Target, the Brochothrix UPF0178 protein BTBSAS_180034: MFNGRSYPAVTDVIVDADACPVKEEVAEIAANFNIPVVYVASYNHFSINRSGNWVYVDTMKEAADMKIVNLAKRTTLVITQDIGLASLLLAKAALVINQYGVIYDENTIDGSLERRYLAAKQRRQGVHSKGPKAFTFENRLDFKKRFVSYLETME

Starting nanobody: QVQLVETGGGLVQPGGSLRLSCTASGFSISNKLMNWVRQAPGKGLEWLSGITGVLLFTYYADSVKGRFTISRDNAKNTLYLQMNSLQPDDTAVYFCARAGPPLRGFLFHYWGQGTQVTVSS

Computed backbone of the complex, before any changes:
Amino acid sequence: MFNGRSYPAVTDVIVDADACPVKEEVAEIAANFNIPVVYVASYNHFSINRSGNWVYVDTMKEAADMKIVNLAKRTTLVITQDIGLASLLLAKAALVINQYGVIYDENTIDGSLERRYLAAKQRRQGVHSKGPKAFTFENRLDFKKRFVSYLETME
Amino acid sequence: QVQLVETGGGLVQPGGSLRLSCTASGFSISNKLMNWVRQAPGKGLEWLSGITGVLLFTYYADSVKGRFTISRDNAKNTLYLQMNSLQPDDTAVYFCARAGPPLRGFLFHYWGQGTQVTVSS
């Protein structure tokens, strides 16, 4: 018998939206599951784009982070590029992922463990782990694949 | 009430092929990530492949990529694994499971009883 850890069902998604490259992909996929999405952004990045629910906050560094932490629940999936915010959310949210769909946890937040994991995986595939940090179509596809898989494994 | 039943196992010669089926009851697989896992004699569980319901994304372990193909038929609530170019080290009990993403070892909530595949000359 195989046993492990389950994640709680996702009831909502929060996007740290100021620099998120996958806002449209999140909306598209979440709609298939009838899961609401809230985009949190600073007033400096006010958008005319009306896809989803937008919450704007003061431009102070901590305002967006604090709003996201306050909105997140045990059943919330949060998308953020910010490792510091992600670490605050680990005890609070159901799941925290980056723009590539990679899950943050205690081990992935430790940069040395994350580098060891990626190097081991790339060595197994014969692929160099180094490269430019452009956000590509393949990155979007990988995000979509991962995000769908997470929503489909939660009850 | 939730049940997964695997069929299609058997004895096959090296280089041969088999198609496994897994029928679910008590839940719909239509929006669930479904997986195949195997356990060789005296070894631990090995995840092989997964497929999503939404957009039908597929995932394969390196050990089976190019030889095995996962598919699903949502209308029949059935998951499939086409296994080609079978070798003796593919001998195992094969299970279907409703489980988490392939990048992490998530809890498998539901398992079938498994079907034996034996590759022997």
């Amino acid at each position: 018998m195989f046993n492990g850890r389950s994640y709680p069902a996702v009831t909502d998604v929060i996007v740290d939206a100021d620099a998120c490259p996958v806002k449209e992909e999140v909306a598209e996929i979440a709609a298939n599951f009838n899961i609401p999405v809230v985009y949190v952004a600073s007033y400096n990045h006010f958008s005319i784009n009306r896809s989803g629910n937008w919450v704007y906050v003061d431009t102070m560094k901590e305002a967006a982070d604090m709003k996201i932490v306050n909105l997140a629940k045990r059943t919330t999936l949060v998308i953020t590029q910010d490792i510091g915010l992600a670490s605050l959310l680990l005890a609070k949210a159901a799941l925290v992922i980056n723009q590539y769909g990679v899950i943050y946890d205690e081990n992935t937040i430790d940069g040395s463990l994350e580098r060891r994991y990626l190097a081991a995986k790339q060595r197994r595939q014969g692929v160099h782990s180094k490269g430019p940090k452009a956000f590509t179509f393949e990155n979007r596809l990988d995000f979509k694949k991962r995000f769908v898989s997470y929503l489909e494994t939660m009850e | 009430q939730v049940q997964l039943v695997e069929t299609g196992g058997g004895l096959v010669q090296p280089g041969g092929s088999l198609r496994l089926s897994c029928t679910a009851s008590g839940f719909s697989i239509s929006n669930k990530l479904m997986n195949w896992v195997r356990q060789a004699p005296g070894k631990g569980l090995e995840w092989l492949s997964g497929i999503t319901g939404v957009l039908l994304f597929t995932y394969y372990a390196d050990s089976v990529k190019g030889r095995f193909t996962i598919s699903r038929d949502n209308a029949k609530n059935t998951l499939y694994l086409q296994m080609n170019s079978l070798q003796p080290d593919d001998t195992a009990v094969y299970f279907c499971a409703r489980a988490g993403p392939p990048l992490r070892g998530f809890l498998f909530h539901y398992w079938g009883q498994g079907t034996q595949v034996t590759v022997s000359s």

The site centres on the target's C-terminal helix, from Leu141 to Thr153, flanked by Asn32, Phe33 and both chain ends. The binder's CDR2 lies against this helix, while CDR3 reaches target Tyr7, Thr153 and Glu155. Numbering is sequential along each chain and follows no antibody scheme. All structures and binding effects here are computed, not measured.

## Step 1: L33F and G100T

Binder Leu33 in CDR1 rests on target Thr153 and hydrogen-bonds through its backbone to Glu152, while Gly100 in CDR3 grazes Thr153. The variant scores below the parent sequence, the best design so far, and is dropped. It has no reliable pose, though both larger side chains could crowd Thr153.

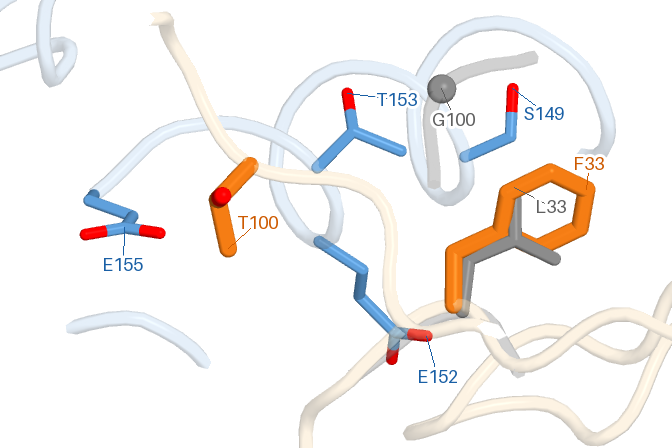
L33F and G100T overlaid on the parent pose near target Glu152 and Thr153, with old side chains gray, new ones orange and target residues blue. Here and below, any dashes link polar atoms that lie close in one sampled model; the text follows the consensus of the predictions, so the two can differ.

## Step 2: K32Y and F57L

Binder Lys32 brushes target Glu152, and Phe57 in CDR2 covers target Leu141, Lys144, Lys145 and Val148. This pair is predicted to bind worse. Its placement is uncertain, but leucine may cover that stretch of helix less fully than a flat ring.

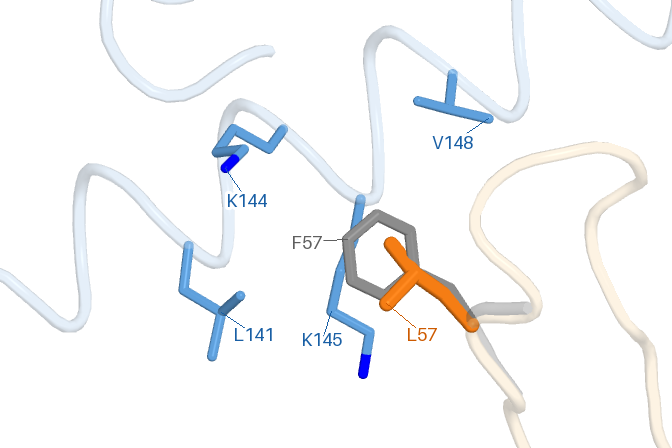
F57L overlaid on the parent pose beside target Leu141, Lys144, Lys145 and Val148.

## Step 3: N31F, K32T and R104G

Binder Asn31 skims target Phe33 and Glu152, Lys32 skims Glu152, and Arg104 in CDR3 leans on target Tyr7. The result is inferior by the score. Without a dependable pose, the cause cannot be assigned to any one replacement.

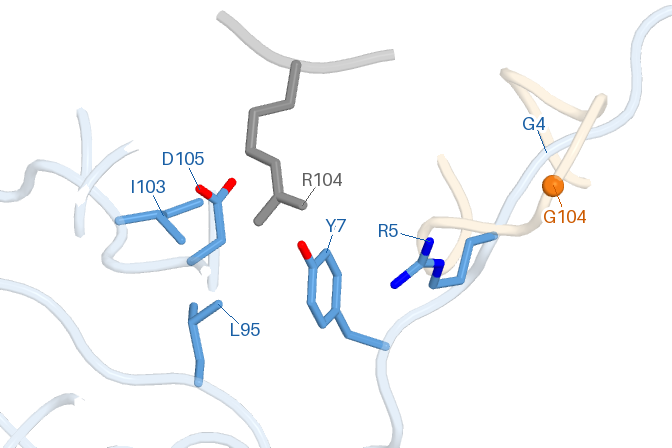
R104G overlaid on the parent pose near target Tyr7, Leu95 and Ile103.

## Step 4: V54H and G100T

Binder Val54 in CDR2 sits against target Asn32, Phe33 and Val148, its backbone bonded to Glu152; binder Gly100 lies close to Thr153. The variant is expected to be a weaker binder. Its contacts are unresolved. Polar histidine may suit this greasy patch poorly, although G100T, shared with step 1, could also be responsible.

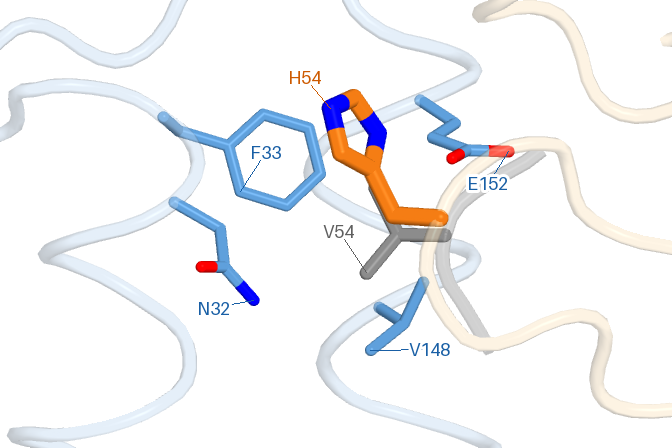
V54H beside target Asn32, Phe33, Val148 and Glu152.

## Step 5: P101G, L103F and R104L

In CDR3, Pro101 contacts target Thr153, Leu103 has no lasting partner, and Arg104 meets target Tyr7. The combination scores above the parent sequence and takes its place.

Gly101 now hydrogen-bonds through its backbone to Thr153, and Phe103 lies against target Phe2, Tyr7 and Ile103. Leu104 makes no consistent contact. Removing proline may let the loop settle while the new ring finds hydrophobic surface, but these contributions are not separated.

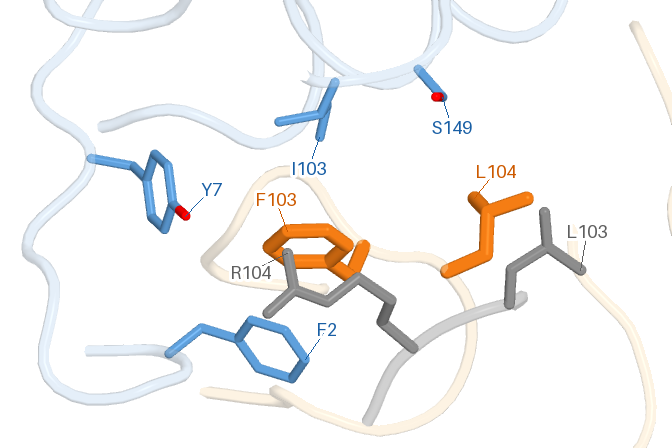
L103F and R104L near target Phe2, Tyr7 and Ile103, with the old binder overlaid on the new pose.

## Step 6: V54L and L107E

Binder Val54 occupies the patch around target Phe33 and Val148, and Leu107 in CDR3 touches target Phe2. Predicted binding improves, so both replacements are kept.

Leu54 retains valine's contacts and also reaches target Ile29, while Glu107 lies against target Ser6. Elsewhere, binder Leu33 gains packing against Glu152, framework Leu45 meets Phe2, and the Gly100 backbone bonds to Thr153. Better filling by the longer leucine is one plausible reason.

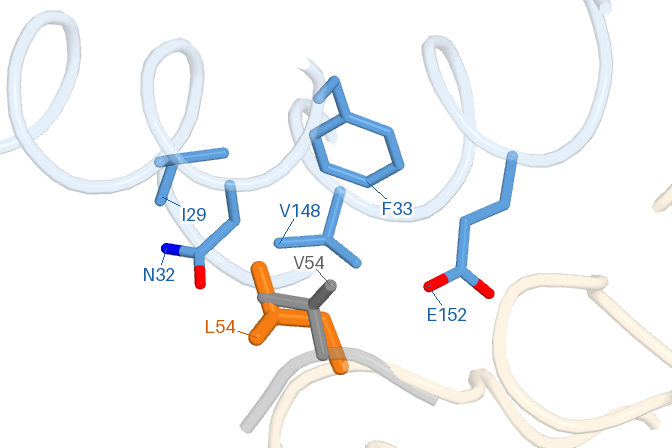
V54L among target Ile29, Asn32, Phe33 and Val148.

## Step 7: N31E and F106H

Binder Asn31 lightly touches target Glu152, and Phe106 in CDR3 now rests on target Phe2. The variant scores far below the parent sequence. No trustworthy pose emerges, but Glu152 might repel the new glutamate, and histidine is a less hydrophobic partner for Phe2.

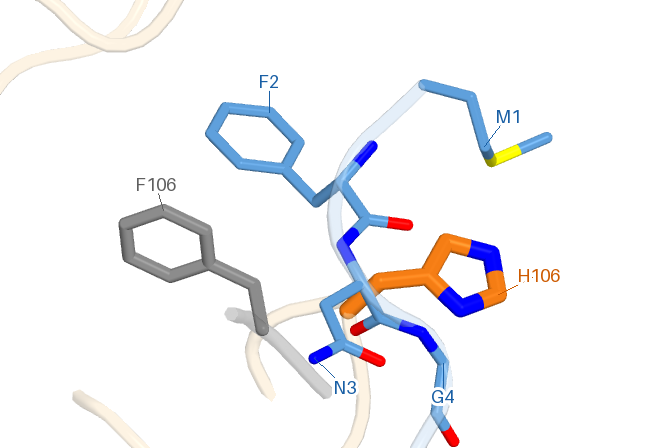
F106H overlaid on the parent pose beside target Met1, Phe2 and Asn3.

## Step 8: F57W

Binder Phe57 spans target Leu141, Lys144, Lys145 and Val148. With this replacement alone, the nanobody is predicted to bind much worse. The new contacts are uncertain, but aromatic character is evidently not enough: the indole is probably too large or awkwardly shaped for this surface.

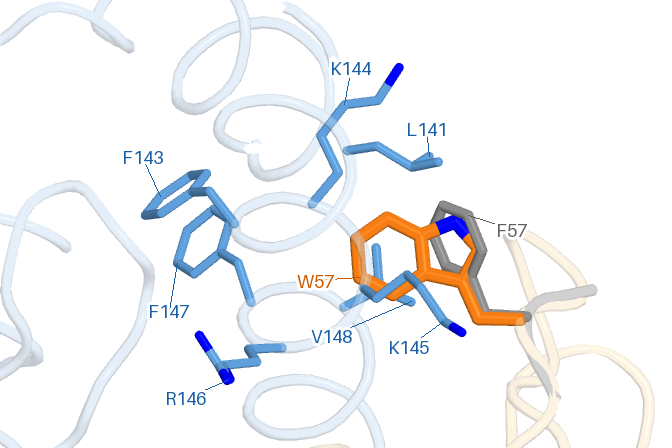
F57W overlaid on the parent pose along target Leu141, Lys144, Lys145 and Val148.

## Step 9: G53Q and L54W

Binder Gly53 and Leu54 both bond to target Glu152 through their backbones, with the leucine side chain facing Ile29, Asn32, Phe33 and Val148. A much weaker binder is expected. It cannot be placed reliably; glutamine may distort the CDR2 turn, tryptophan may overfill the patch, or both.

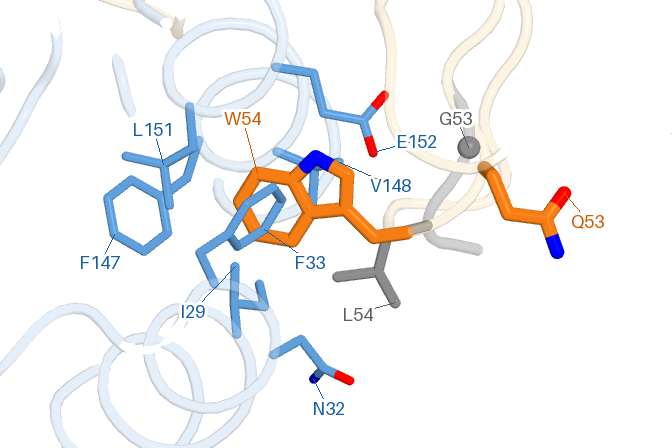
G53Q and L54W overlaid on the parent pose near target Ile29, Phe33 and Glu152.

## Step 10: N31V, F57N and G105Y

Binder Asn31 grazes target Glu152, Phe57 lies along the helix, and Gly105 in CDR3 has no regular partner. By the score, this variant is far inferior. Its pose is undetermined, though losing the ring at 57 is a reasonable suspect, since asparagine offers little nonpolar surface.

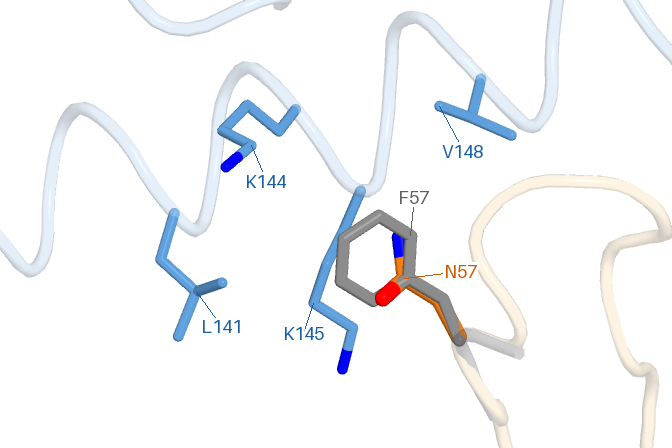
F57N overlaid on the parent pose beside target Leu141, Lys145 and Val148.

## Step 11: L54F and E107D

Binder Leu54 contacts target Ile29, Asn32, Phe33 and Val148, while binder Glu107 touches Ser6. The pair is expected to give a stronger binder and becomes the parent sequence.

Phe54 keeps the same partners and the backbone bond to Glu152. Asp107 contacts target Met1 and hydrogen-bonds to its backbone, while binder Leu33 loses its packing against Glu152. The phenyl ring may fill the patch more snugly, though the new bond could also contribute.

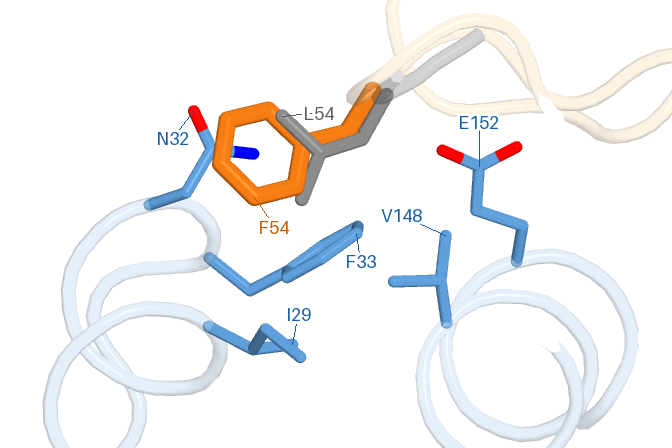
L54F among target Ile29, Asn32, Phe33 and Val148.

## Step 12: A99G

Binder Ala99, early in CDR3, only brushes target Thr153 and Glu155. Removing its methyl group proves superior by the score, and the replacement is carried forward.

Gly99 is just as marginal a contact. However, binder Leu33 regains its packing against Glu152 and adds a hydrogen bond between their backbones, and binder Leu104 reaches target Leu95. The benefit therefore looks indirect, perhaps because glycine lets the loops seat differently.

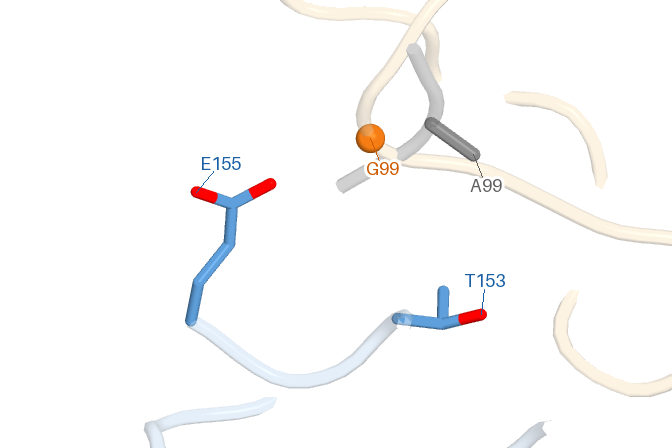
A99G near target Thr153 and Glu155.

## Step 13: K32S, L55V and D107Y

In the current parent sequence, binder Lys32 forms a salt bridge with target Glu155. Leu55 in CDR2 skims target Lys144 and Val148, and binder Asp107 now only grazes Phe2 and Gly4. Predicted binding is far worse. There is no credible pose, but serine cannot supply the salt bridge, which may explain part of the drop.

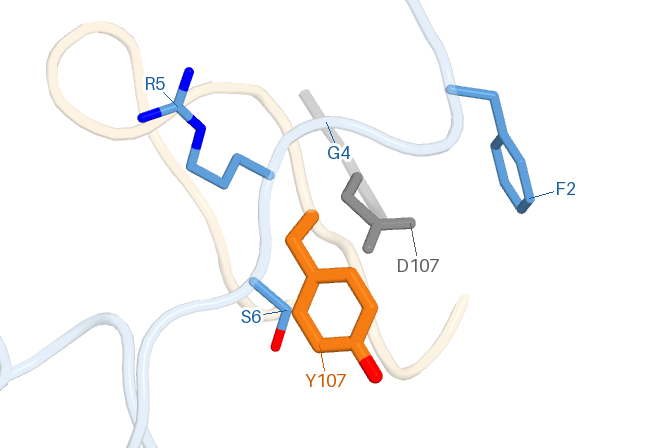
D107Y near target Phe2, Gly4, Arg5 and Ser6.

## Step 14: F103E and L104F

Binder Phe103 now lies on target Arg146, Ser149 and Tyr150. Binder Leu104 nestles among target Tyr7, Leu95, Ile103, Tyr150, Thr153 and Met154. The variant scores below the parent sequence.

Glu103 holds no stable contact, and Phe104 merely brushes target Ile103, Ser149 and Tyr150. Binder Leu33 and Thr52 lose contacts with Glu152, although others form at target Met1 and Ser149. Glutamate probably cannot replace the ring's packing, and phenylalanine seems to fit leucine's pocket poorly.

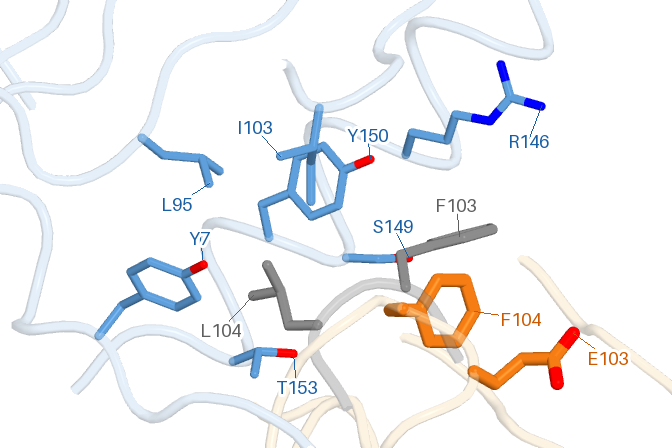
F103E and L104F near target Tyr7, Leu95, Arg146 and Tyr150.

## Step 15: N31D and G100P

Binder Asn31 rests against target Phe33, and binder Gly100 just reaches Thr153. This design is expected to be a far weaker binder. Its geometry is unresolved; proline may restrict a loop that needs glycine's freedom, and aspartate brings negative charge near Glu152.

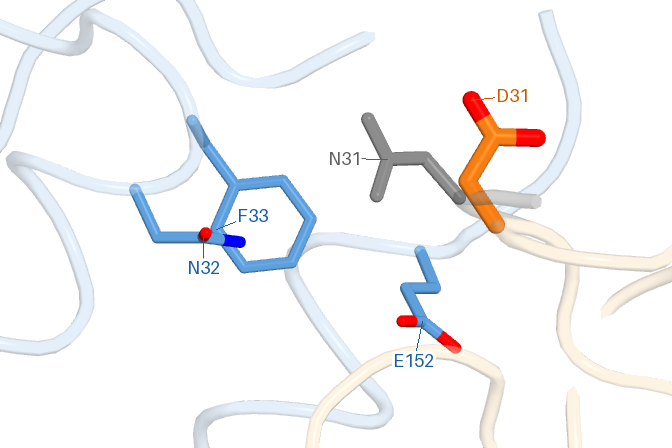
N31D beside target Asn32, Phe33 and Glu152.

## Step 16: T52L, F103L and F106L

Thr52 in CDR2 contacts target Val148 and Glu152. In CDR3, Phe103 covers target Arg146, Ser149 and Tyr150, and Phe106 meets target Phe2. The combination falls far below the parent sequence by the score. No firm pose is available, but leucine could crowd position 52 while offering less surface than either ring.

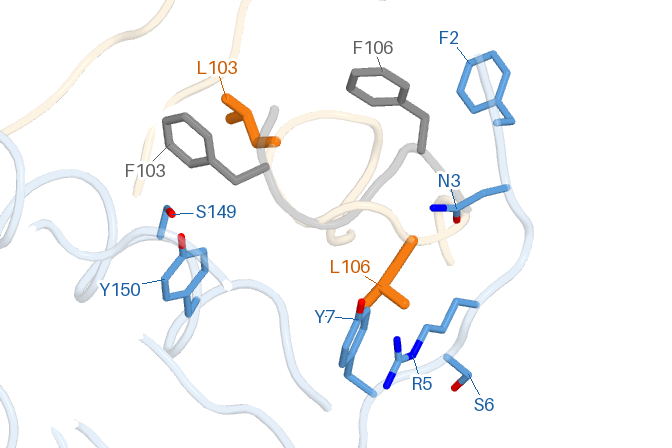
F103L and F106L overlaid on the parent pose near target Phe2, Ser149 and Tyr150.

## Step 17: L104W and G105Q

Binder Leu104 fills the pocket around target Tyr7, Leu95 and Tyr150, and binder Gly105 grazes Asn3. The variant is predicted to bind worse.

Trp104 contacts target Phe2 instead of the pocket, and Gln105 skims target Ile103. Binder Phe106 loses Phe2 and Leu33 loses its bond to the Glu152 backbone, though binder His109 gains contact with Glu155. As in step 14, the pocket appears to accommodate a large ring badly.

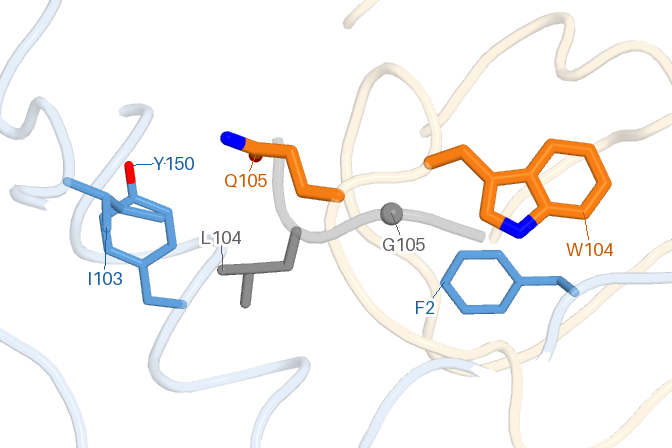
L104W and G105Q near target Phe2, Ile103 and Tyr150, with the old binder overlaid on the new pose.

## The resulting design

The best of the series comes from step 12 and scores far above the start. It carries V54F, A99G, P101G, L103F, R104L and L107D, and its interface is modelled with confidence.

Final sequence: QVQLVETGGGLVQPGGSLRLSCTASGFSISNKLMNWVRQAPGKGLEWLSGITGFLLFTYYADSVKGRFTISRDNAKNTLYLQMNSLQPDDTAVYFCARGGGPFLGFDFHYWGQGTQVTVSS

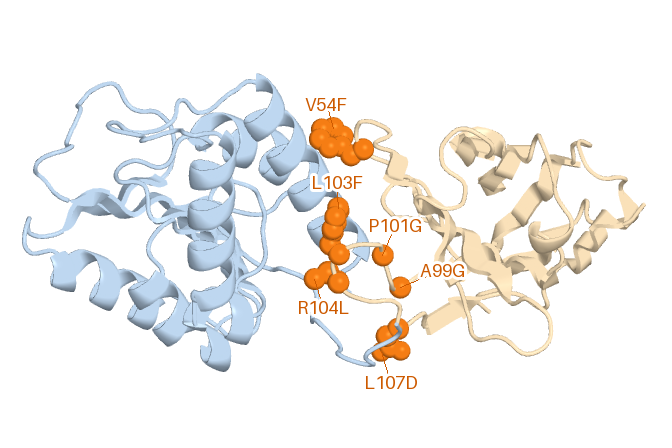
The whole final complex, with the target pale blue, the binder pale orange and side chains that differ from the start as orange spheres.

The predictions favor hydrophobic side chains matched in size to each patch. In CDR2, that means phenylalanine at 54, against target Ile29, Phe33 and Val148, and at 57, along the helix. In CDR3, it means Phe103 on the helix, Leu104 in the pocket by target Tyr7 and Tyr150, and Phe106 on target Phe2, with glycines at 99 to 101.

Polar contacts complete the modelled interface. The backbones of binder residues 33, 53 and 54 hold target Glu152, binder Tyr59 bonds to the Lys145 backbone, and binder Lys32 and Arg98 pair with Glu155.

The predictions disfavor tryptophan at 54, 57 or 104, polar residues in place of the contacting phenylalanines, acids at 31, and larger residues at 53 or 100. Only F57W and A99G are tested alone, so the other preferences are inferred from combined replacements.